Scientist: The target is a DUF222 domain-containing protein from a Chloroflexota bacterium.

Target sequence: MAKEAIAAEILAMAEADQKMRHEVSTDQRSWDRSVDERNAARMRAIVSQMGWPTTSKVGAQAEHMAWLLVQHAELEFQKECFALMAREPADEVCPRHLAYLEDRIRVREGLPQRYGTQLQKSGEGWQPLPTEEPDSLDARRQAVGLEPISEYLEGARRTLG

Starting minibinder: GLTVREKLTKVMINVADPKEKTEKMKEVIRESGKEEKEEIKEAIAYFKQDQGLPVKEATELLDEVEKLQ

Folding the sequences together gives this model.
Amino acid sequence: MAKEAIAAEILAMAEADQKMRHEVSTDQRSWDRSVDERNAARMRAIVSQMGWPTTSKVGAQAEHMAWLLVQHAELEFQKECFALMAREPADEVCPRHLAYLEDRIRVREGLPQRYGTQLQKSGEGWQPLPTEEPDSLDARRQAVGLEPISEYLEGARRTLG
Amino acid sequence: GLTVREKLTKVMINVADPKEKTEKMKEVIRESGKEEKEEIKEAIAYFKQDQGLPVKEATELLDEVEKLQ
């Protein structure tokens, strides 16, 4: 009951997050910081109460959406959540989610990425933000279930130009 | 009514099973017109970067977009 209610709440927060972002992207509204601020505050309360909302606690979809919401939260909360998520087995927390969150934290701290998940567009097309040890990048990506970096970049080119 | 991006987003957020999610997104795409291609591609890119949609599933969706007449 309570965990079912928390799962539904996480999904609703994700929907609010995505609605605001879509409406801004189509010029239907101005950016609204309060959406991310309210969601982050509620996610902090959930995490304080139950720890990371793992797949067994809230279901796979709500766990996925919890990760999405944390990606839009302040840096210190991201780091707290990463530490909790990293303790969990792969069937409770997706390794790809950990890889994305780690890269986001690193970029925000001015450090090179480990997995190349965060991209920028430049005059040379879509490129990862600075990423460490490029010769072993695809091995690191494969180990966490990510496709080769070239396929990731091709997808960006196909969708965004 | 909902835009094609809004329909795709609801599937992305609310459908748990990865195979079911991909098939429902393909259905939304198949029901769309050629004029919606760029909106769908933009949505797929966003799902990849912000929601971690895997490349394999994203490629399957892009292949469906290319079939639009």

Colleague: Every structure and outcome here is a computed view of the interface, not a laboratory measurement.

Scientist: Would you expect Q49K, in the binder's third helix, to help it engage the target?

Colleague: No, it should hinder engagement. The glutamine only grazes the target's Y100, L119 and Y152, and with lysine the binder cannot be placed reliably. A positive charge may be unwelcome beside these largely nonpolar side chains. The starting design remains our template, the best so far.

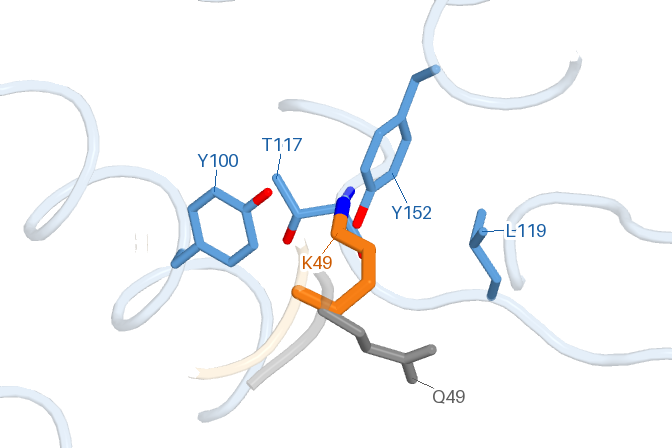
Q49K laid onto the earlier pose near target Y100, L119 and Y152, with the old side chain gray, the new one orange and target residues blue. Each close-up shows one of several predicted models, with close polar atoms joined by dashes; the text follows the consensus of the predictions, so the two can differ.

Scientist: What happens to binding with N14K in helix 1, A45R in helix 3 and V55E in helix 4?

Colleague: It likely goes up, and this becomes the template. K14 turns a marginal contact into a salt bridge with target E15. R45 keeps alanine's contact with target T159 and trades L160 for W126. E55 still touches target E147, but now sets acid against acid. Elsewhere, binder E66 pairs with target R158, while binder K41 and K48 lose hydrogen bonds. No one mutation can take the credit.

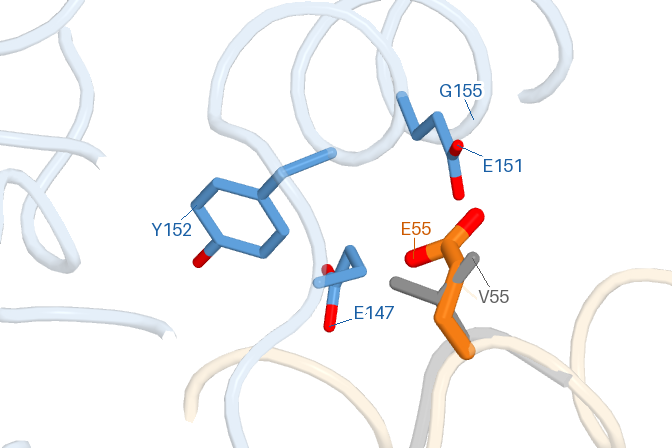
V55E beside target E147, E151, Y152 and G155.

Scientist: Are K10Y and I13W in helix 1, with P54Y in a loop, expected to enhance or reduce affinity?

Colleague: Expected to reduce it sharply, leaving no dependable pose, so the template stays. Binder K10 pairs with target E15, I13 nestles among target A14, E15, Q18 and M65, and P54 rests against target R96. Tyrosine cannot keep that salt bridge and tryptophan may overfill the I13 site, but the three effects can't be separated.

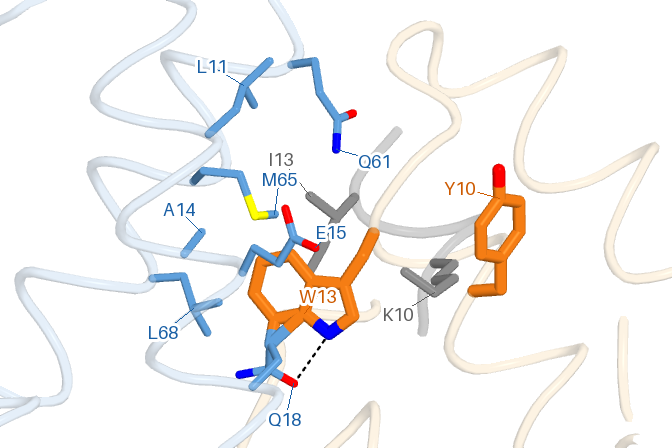
I13W and K10Y near target A14, E15, Q18 and M65.

Scientist: Is K48F, in helix 3, a gain, a loss or neutral for binding?

Colleague: A predicted loss, so we keep lysine. K48 makes a backbone hydrogen bond to target Y100, whereas phenylalanine lies against target Y152, A156, T159 and L160. That surface suits a ring, but binder K21 loses its hydrogen bond to target Q61, and binder K41 and R45 lose contact with target T159 and W126, respectively. Those costs may outweigh the new packing.

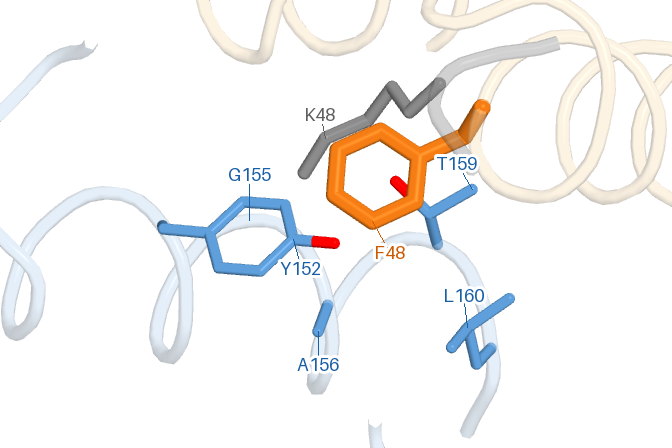
K48F against target Y152, A156, T159 and L160.

Scientist: Would you expect Q49R to destabilise the complex?

Colleague: Yes, it is likely severely destabilised, and the template is unchanged. Q49 skims target Y100, R104, L119 and Y152, and arginine leaves the binder's placement uncertain. Together with the lysine result, this suggests that long, positive side chains fit poorly here, perhaps partly because target R104 is nearby.

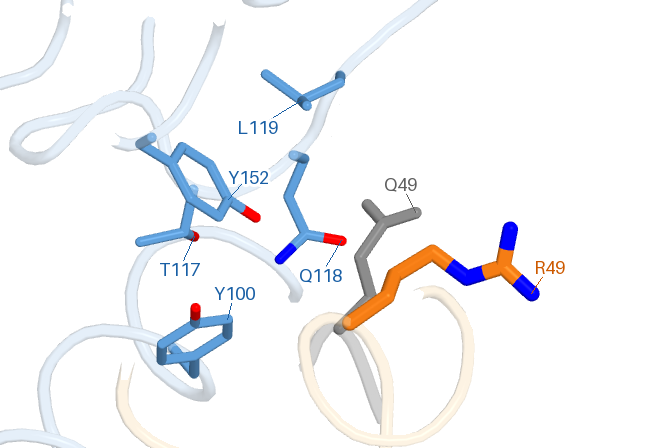
Q49R near target Y100, L119 and Y152.

Scientist: True or false: the R45F variant binds less tightly than the template.

Colleague: False; predicted binding is roughly equal, and arginine stays. The ring keeps the contacts with target W126 and T159 and adds A156 and L160. Binder Q49 gains a hydrogen bond to target Y152, while binder E66 loses its salt bridge to target R158. Position 45 seems to serve as packing surface, with no need for a charge.

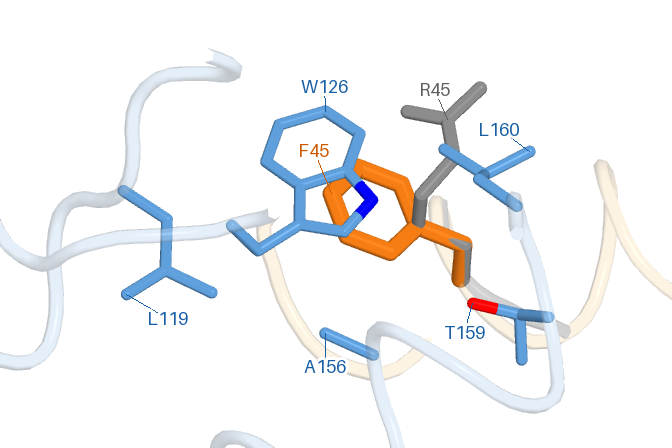
R45F beside target W126, A156, T159 and L160.

Scientist: Should E38L, E42N and K48Q in helix 3, plus L62Y in helix 4, help engagement?

Colleague: No, they should hinder it badly. No trustworthy pose emerges, and none is kept. Binder E38 only brushes the target and E42 has no lasting contact. K48 bonds to target Y100 through its backbone, and L62 leans on target R158 and T159. Disturbing those last two is a plausible cause, though unproven.

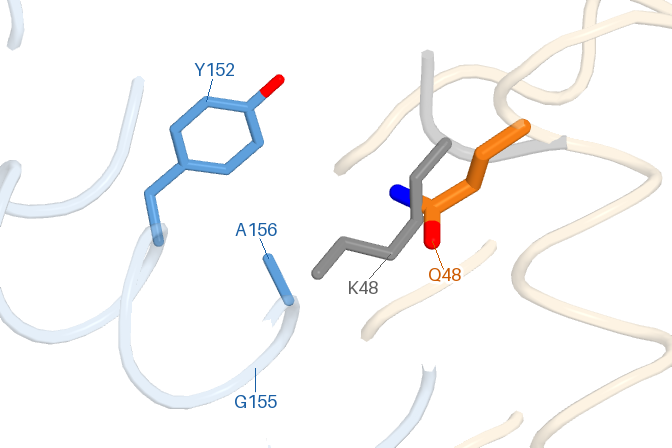
K48Q near target Y152, G155 and A156.

Scientist: What happens to binding with E55V, which restores the original valine?

Colleague: It likely goes up, giving a new template. Valine removes the like-charge pairing with target E147 and sits against E147, E151 and Y152. Binder K48 also regains its hydrogen bond to the backbone of target Y152. A small nonpolar residue apparently suits this acidic neighbourhood, so round 2 probably improved despite V55E.

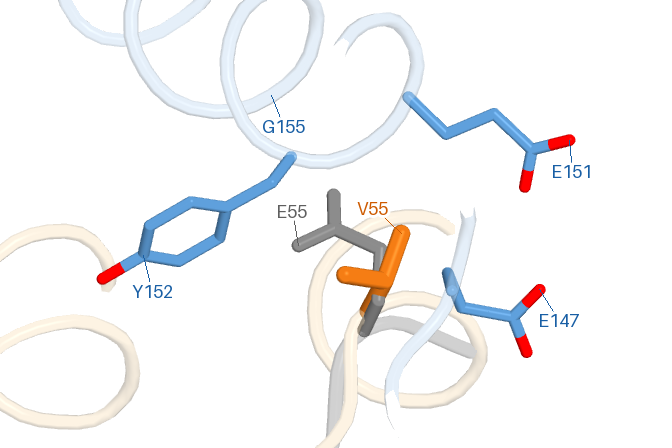
E55V beside target E147, E151 and Y152.

Scientist: Is L62I expected to be affinity-enhancing or affinity-reducing?

Colleague: Expected to be strongly reducing, so leucine stays. L62 fits against target R158 and T159, and its isomer gives no credible pose. Isoleucine branches closer to the backbone and is less comfortable in a helix, which might matter, but the contacts don't explain so large an effect.

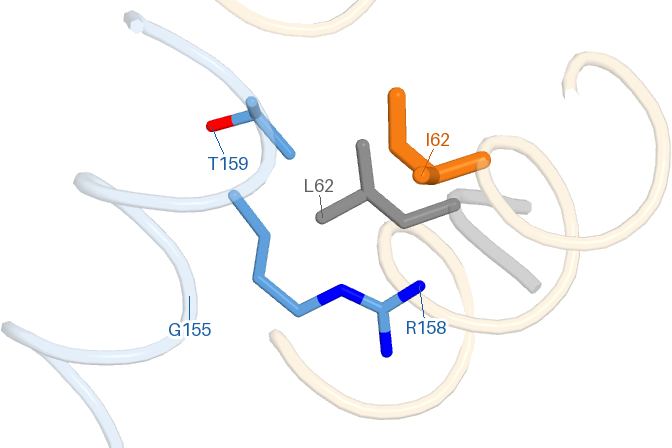
L62I near target G155, R158 and T159.

Scientist: How would you label A16T, in the loop after helix 1, combined with R45I and L62D?

Colleague: A large predicted loss, with the pose unresolved and the template retained. A16 sits at the fringe of target Q61, R45 contacts target W126 and T159, and aspartate strips away leucine's nonpolar surface at 62. The blame can't be apportioned, though every variant replacing L62 has fared very poorly.

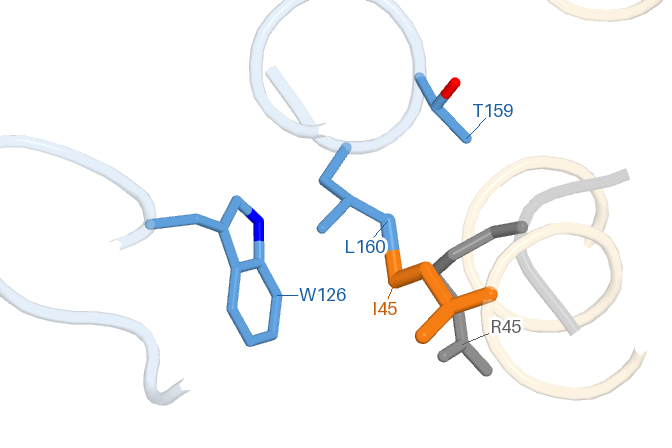
R45I near target W126, T159 and L160.

Scientist: Would V55Y destabilise the complex?

Colleague: Yes, it is likely greatly destabilised, so valine remains. Tyrosine still touches target E147 and E151 but loses Y152. Binder Y46 and K48 lose their hydrogen bonds to target Q18 and Y100, and binder R45 leaves target W126. The bulky ring may push helix 3 out of position.

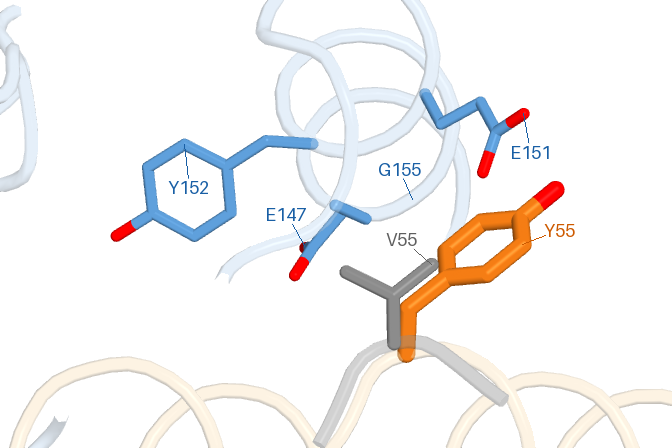
V55Y beside target E147, E151 and Y152.

Scientist: True or false: the A16H variant binds less tightly than the template.

Colleague: True, it is predicted to bind far less tightly, and alanine stays. A16 hardly meets target Q61, yet with histidine no convincing pose is found. The loop may have little room, as the variant containing threonine also does poorly, but that faint contact doesn't establish a cause.

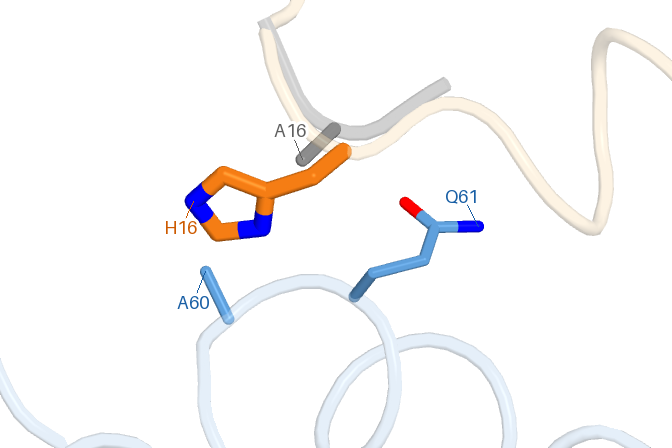
A16H near target A60 and Q61.

Scientist: Would you expect D50E, in helix 3, to help engagement?

Colleague: Yes, it should help, and it joins the template. Both acids form a salt bridge with target R104, so the contacts alone don't account for the gain. Glutamate's extra methylene may allow a more relaxed reach, and it generally favors helices more than aspartate does.

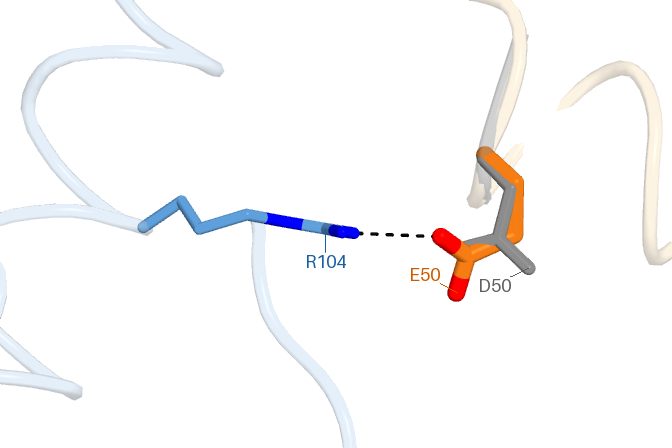
D50E beside target R104.

Scientist: What happens to binding with G52L, in the loop after helix 3?

Colleague: It likely drops steeply, and we keep glycine. G52 makes a backbone hydrogen bond to target R96. Leucine contacts target L68 instead, and the binder shifts. Binder E50 gains a hydrogen bond to target H72, but binder K41 lets go of target T159 and L160, and binder R45 of target W126. The turn probably needs glycine's small size or backbone freedom.

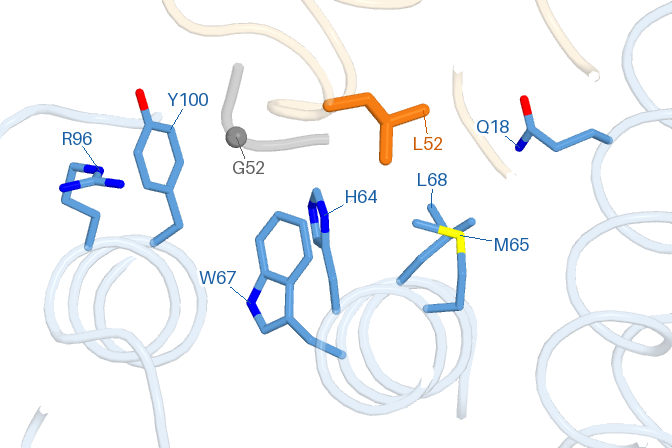
G52L among target H64, W67, L68 and R96.

Scientist: Take M12F in helix 1, M25L in helix 2, and K48F and Q51D in helix 3. Enhancing or reducing?

Colleague: Expected to be enhancing, and all four enter the template. F12 keeps the backbone hydrogen bond to target Q61 and adds packing against H64 and M65. Neither residue at 25 has a persistent target contact. F48 gives up lysine's hydrogen bonds and covers target Y152, A156, T159 and L160. D51 preserves glutamine's contacts with target Q18, H64 and L68.

Scientist: But K48F alone is a predicted loss in round 4.

Colleague: Yes, with the same packing partners. Its companions here, or the template's V55 and E50, may change the balance, or the others may simply outweigh it. The gain belongs to the set.

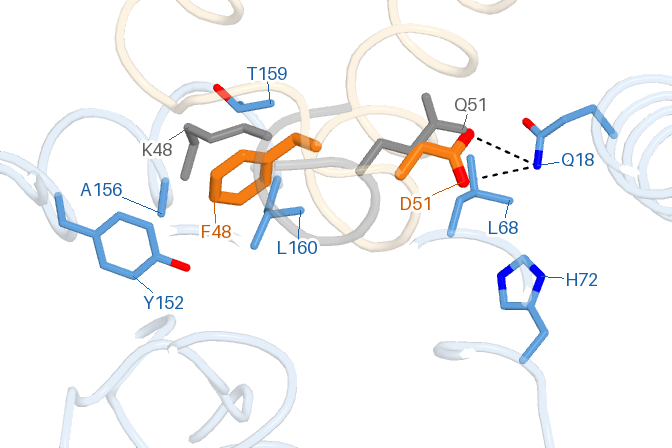
K48F and Q51D with target Q18, L68, Y152, A156, T159 and L160.

Scientist: Is E66M, in helix 4, a gain, a loss or neutral?

Colleague: Neutral in the prediction, so glutamate stays. In this template, either side chain makes only glancing contact with target R158, which presumably leaves little to gain or lose.

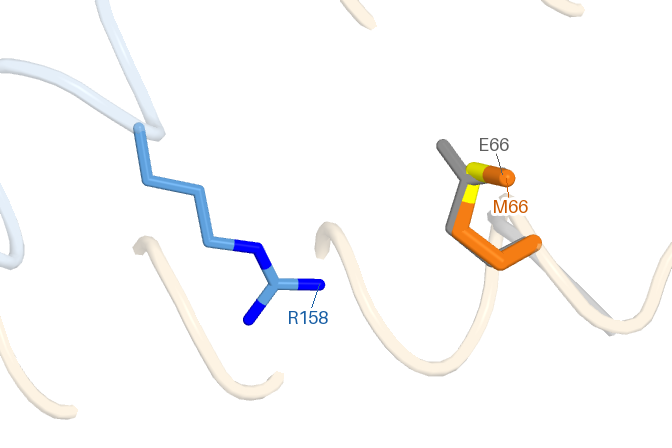
E66M near target R158.

Scientist: Which design is best overall?

Colleague: The one from round 15, carrying M12F, N14K, M25L, A45R, K48F, D50E and Q51D. It is predicted to bind far better than the start, with a confidently modelled interface.

Final sequence: GLTVREKLTKVFIKVADPKEKTEKLKEVIRESGKEEKEEIKEAIRYFFQEDGLPVKEATELLDEVEKLQ

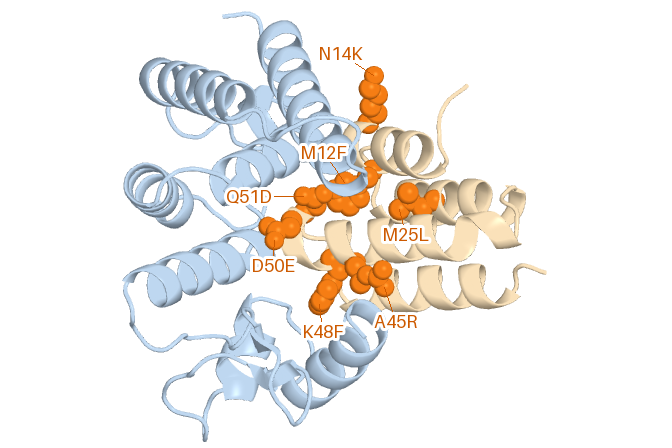
The whole final complex, with the target pale blue, the binder pale orange and side chains that differ from the start as orange spheres.

Scientist: So what does this target want from a binder?

Colleague: The predictions favor two packing regions supported by polar contacts. In one, binder F12 and I13 supply nonpolar side chains around target M65 and backbone hydrogen bonds to Q61. In the other, binder R45, F48 and L62 gather around target T159, with compact V55 beside target E147 and Y152. Position 45 accepts arginine or phenylalanine, while the ring at 48 is supported only in combination.

The favored polar contacts are binder K14 with target E15, binder D51 with target Q18, binder D63 with target R158, and glutamate rather than aspartate at binder position 50 for target R104. The predictions argue against a positive charge at binder position 49, an acid or a bulky ring at 55, larger residues at A16 and G52, and even a conservative replacement of L62.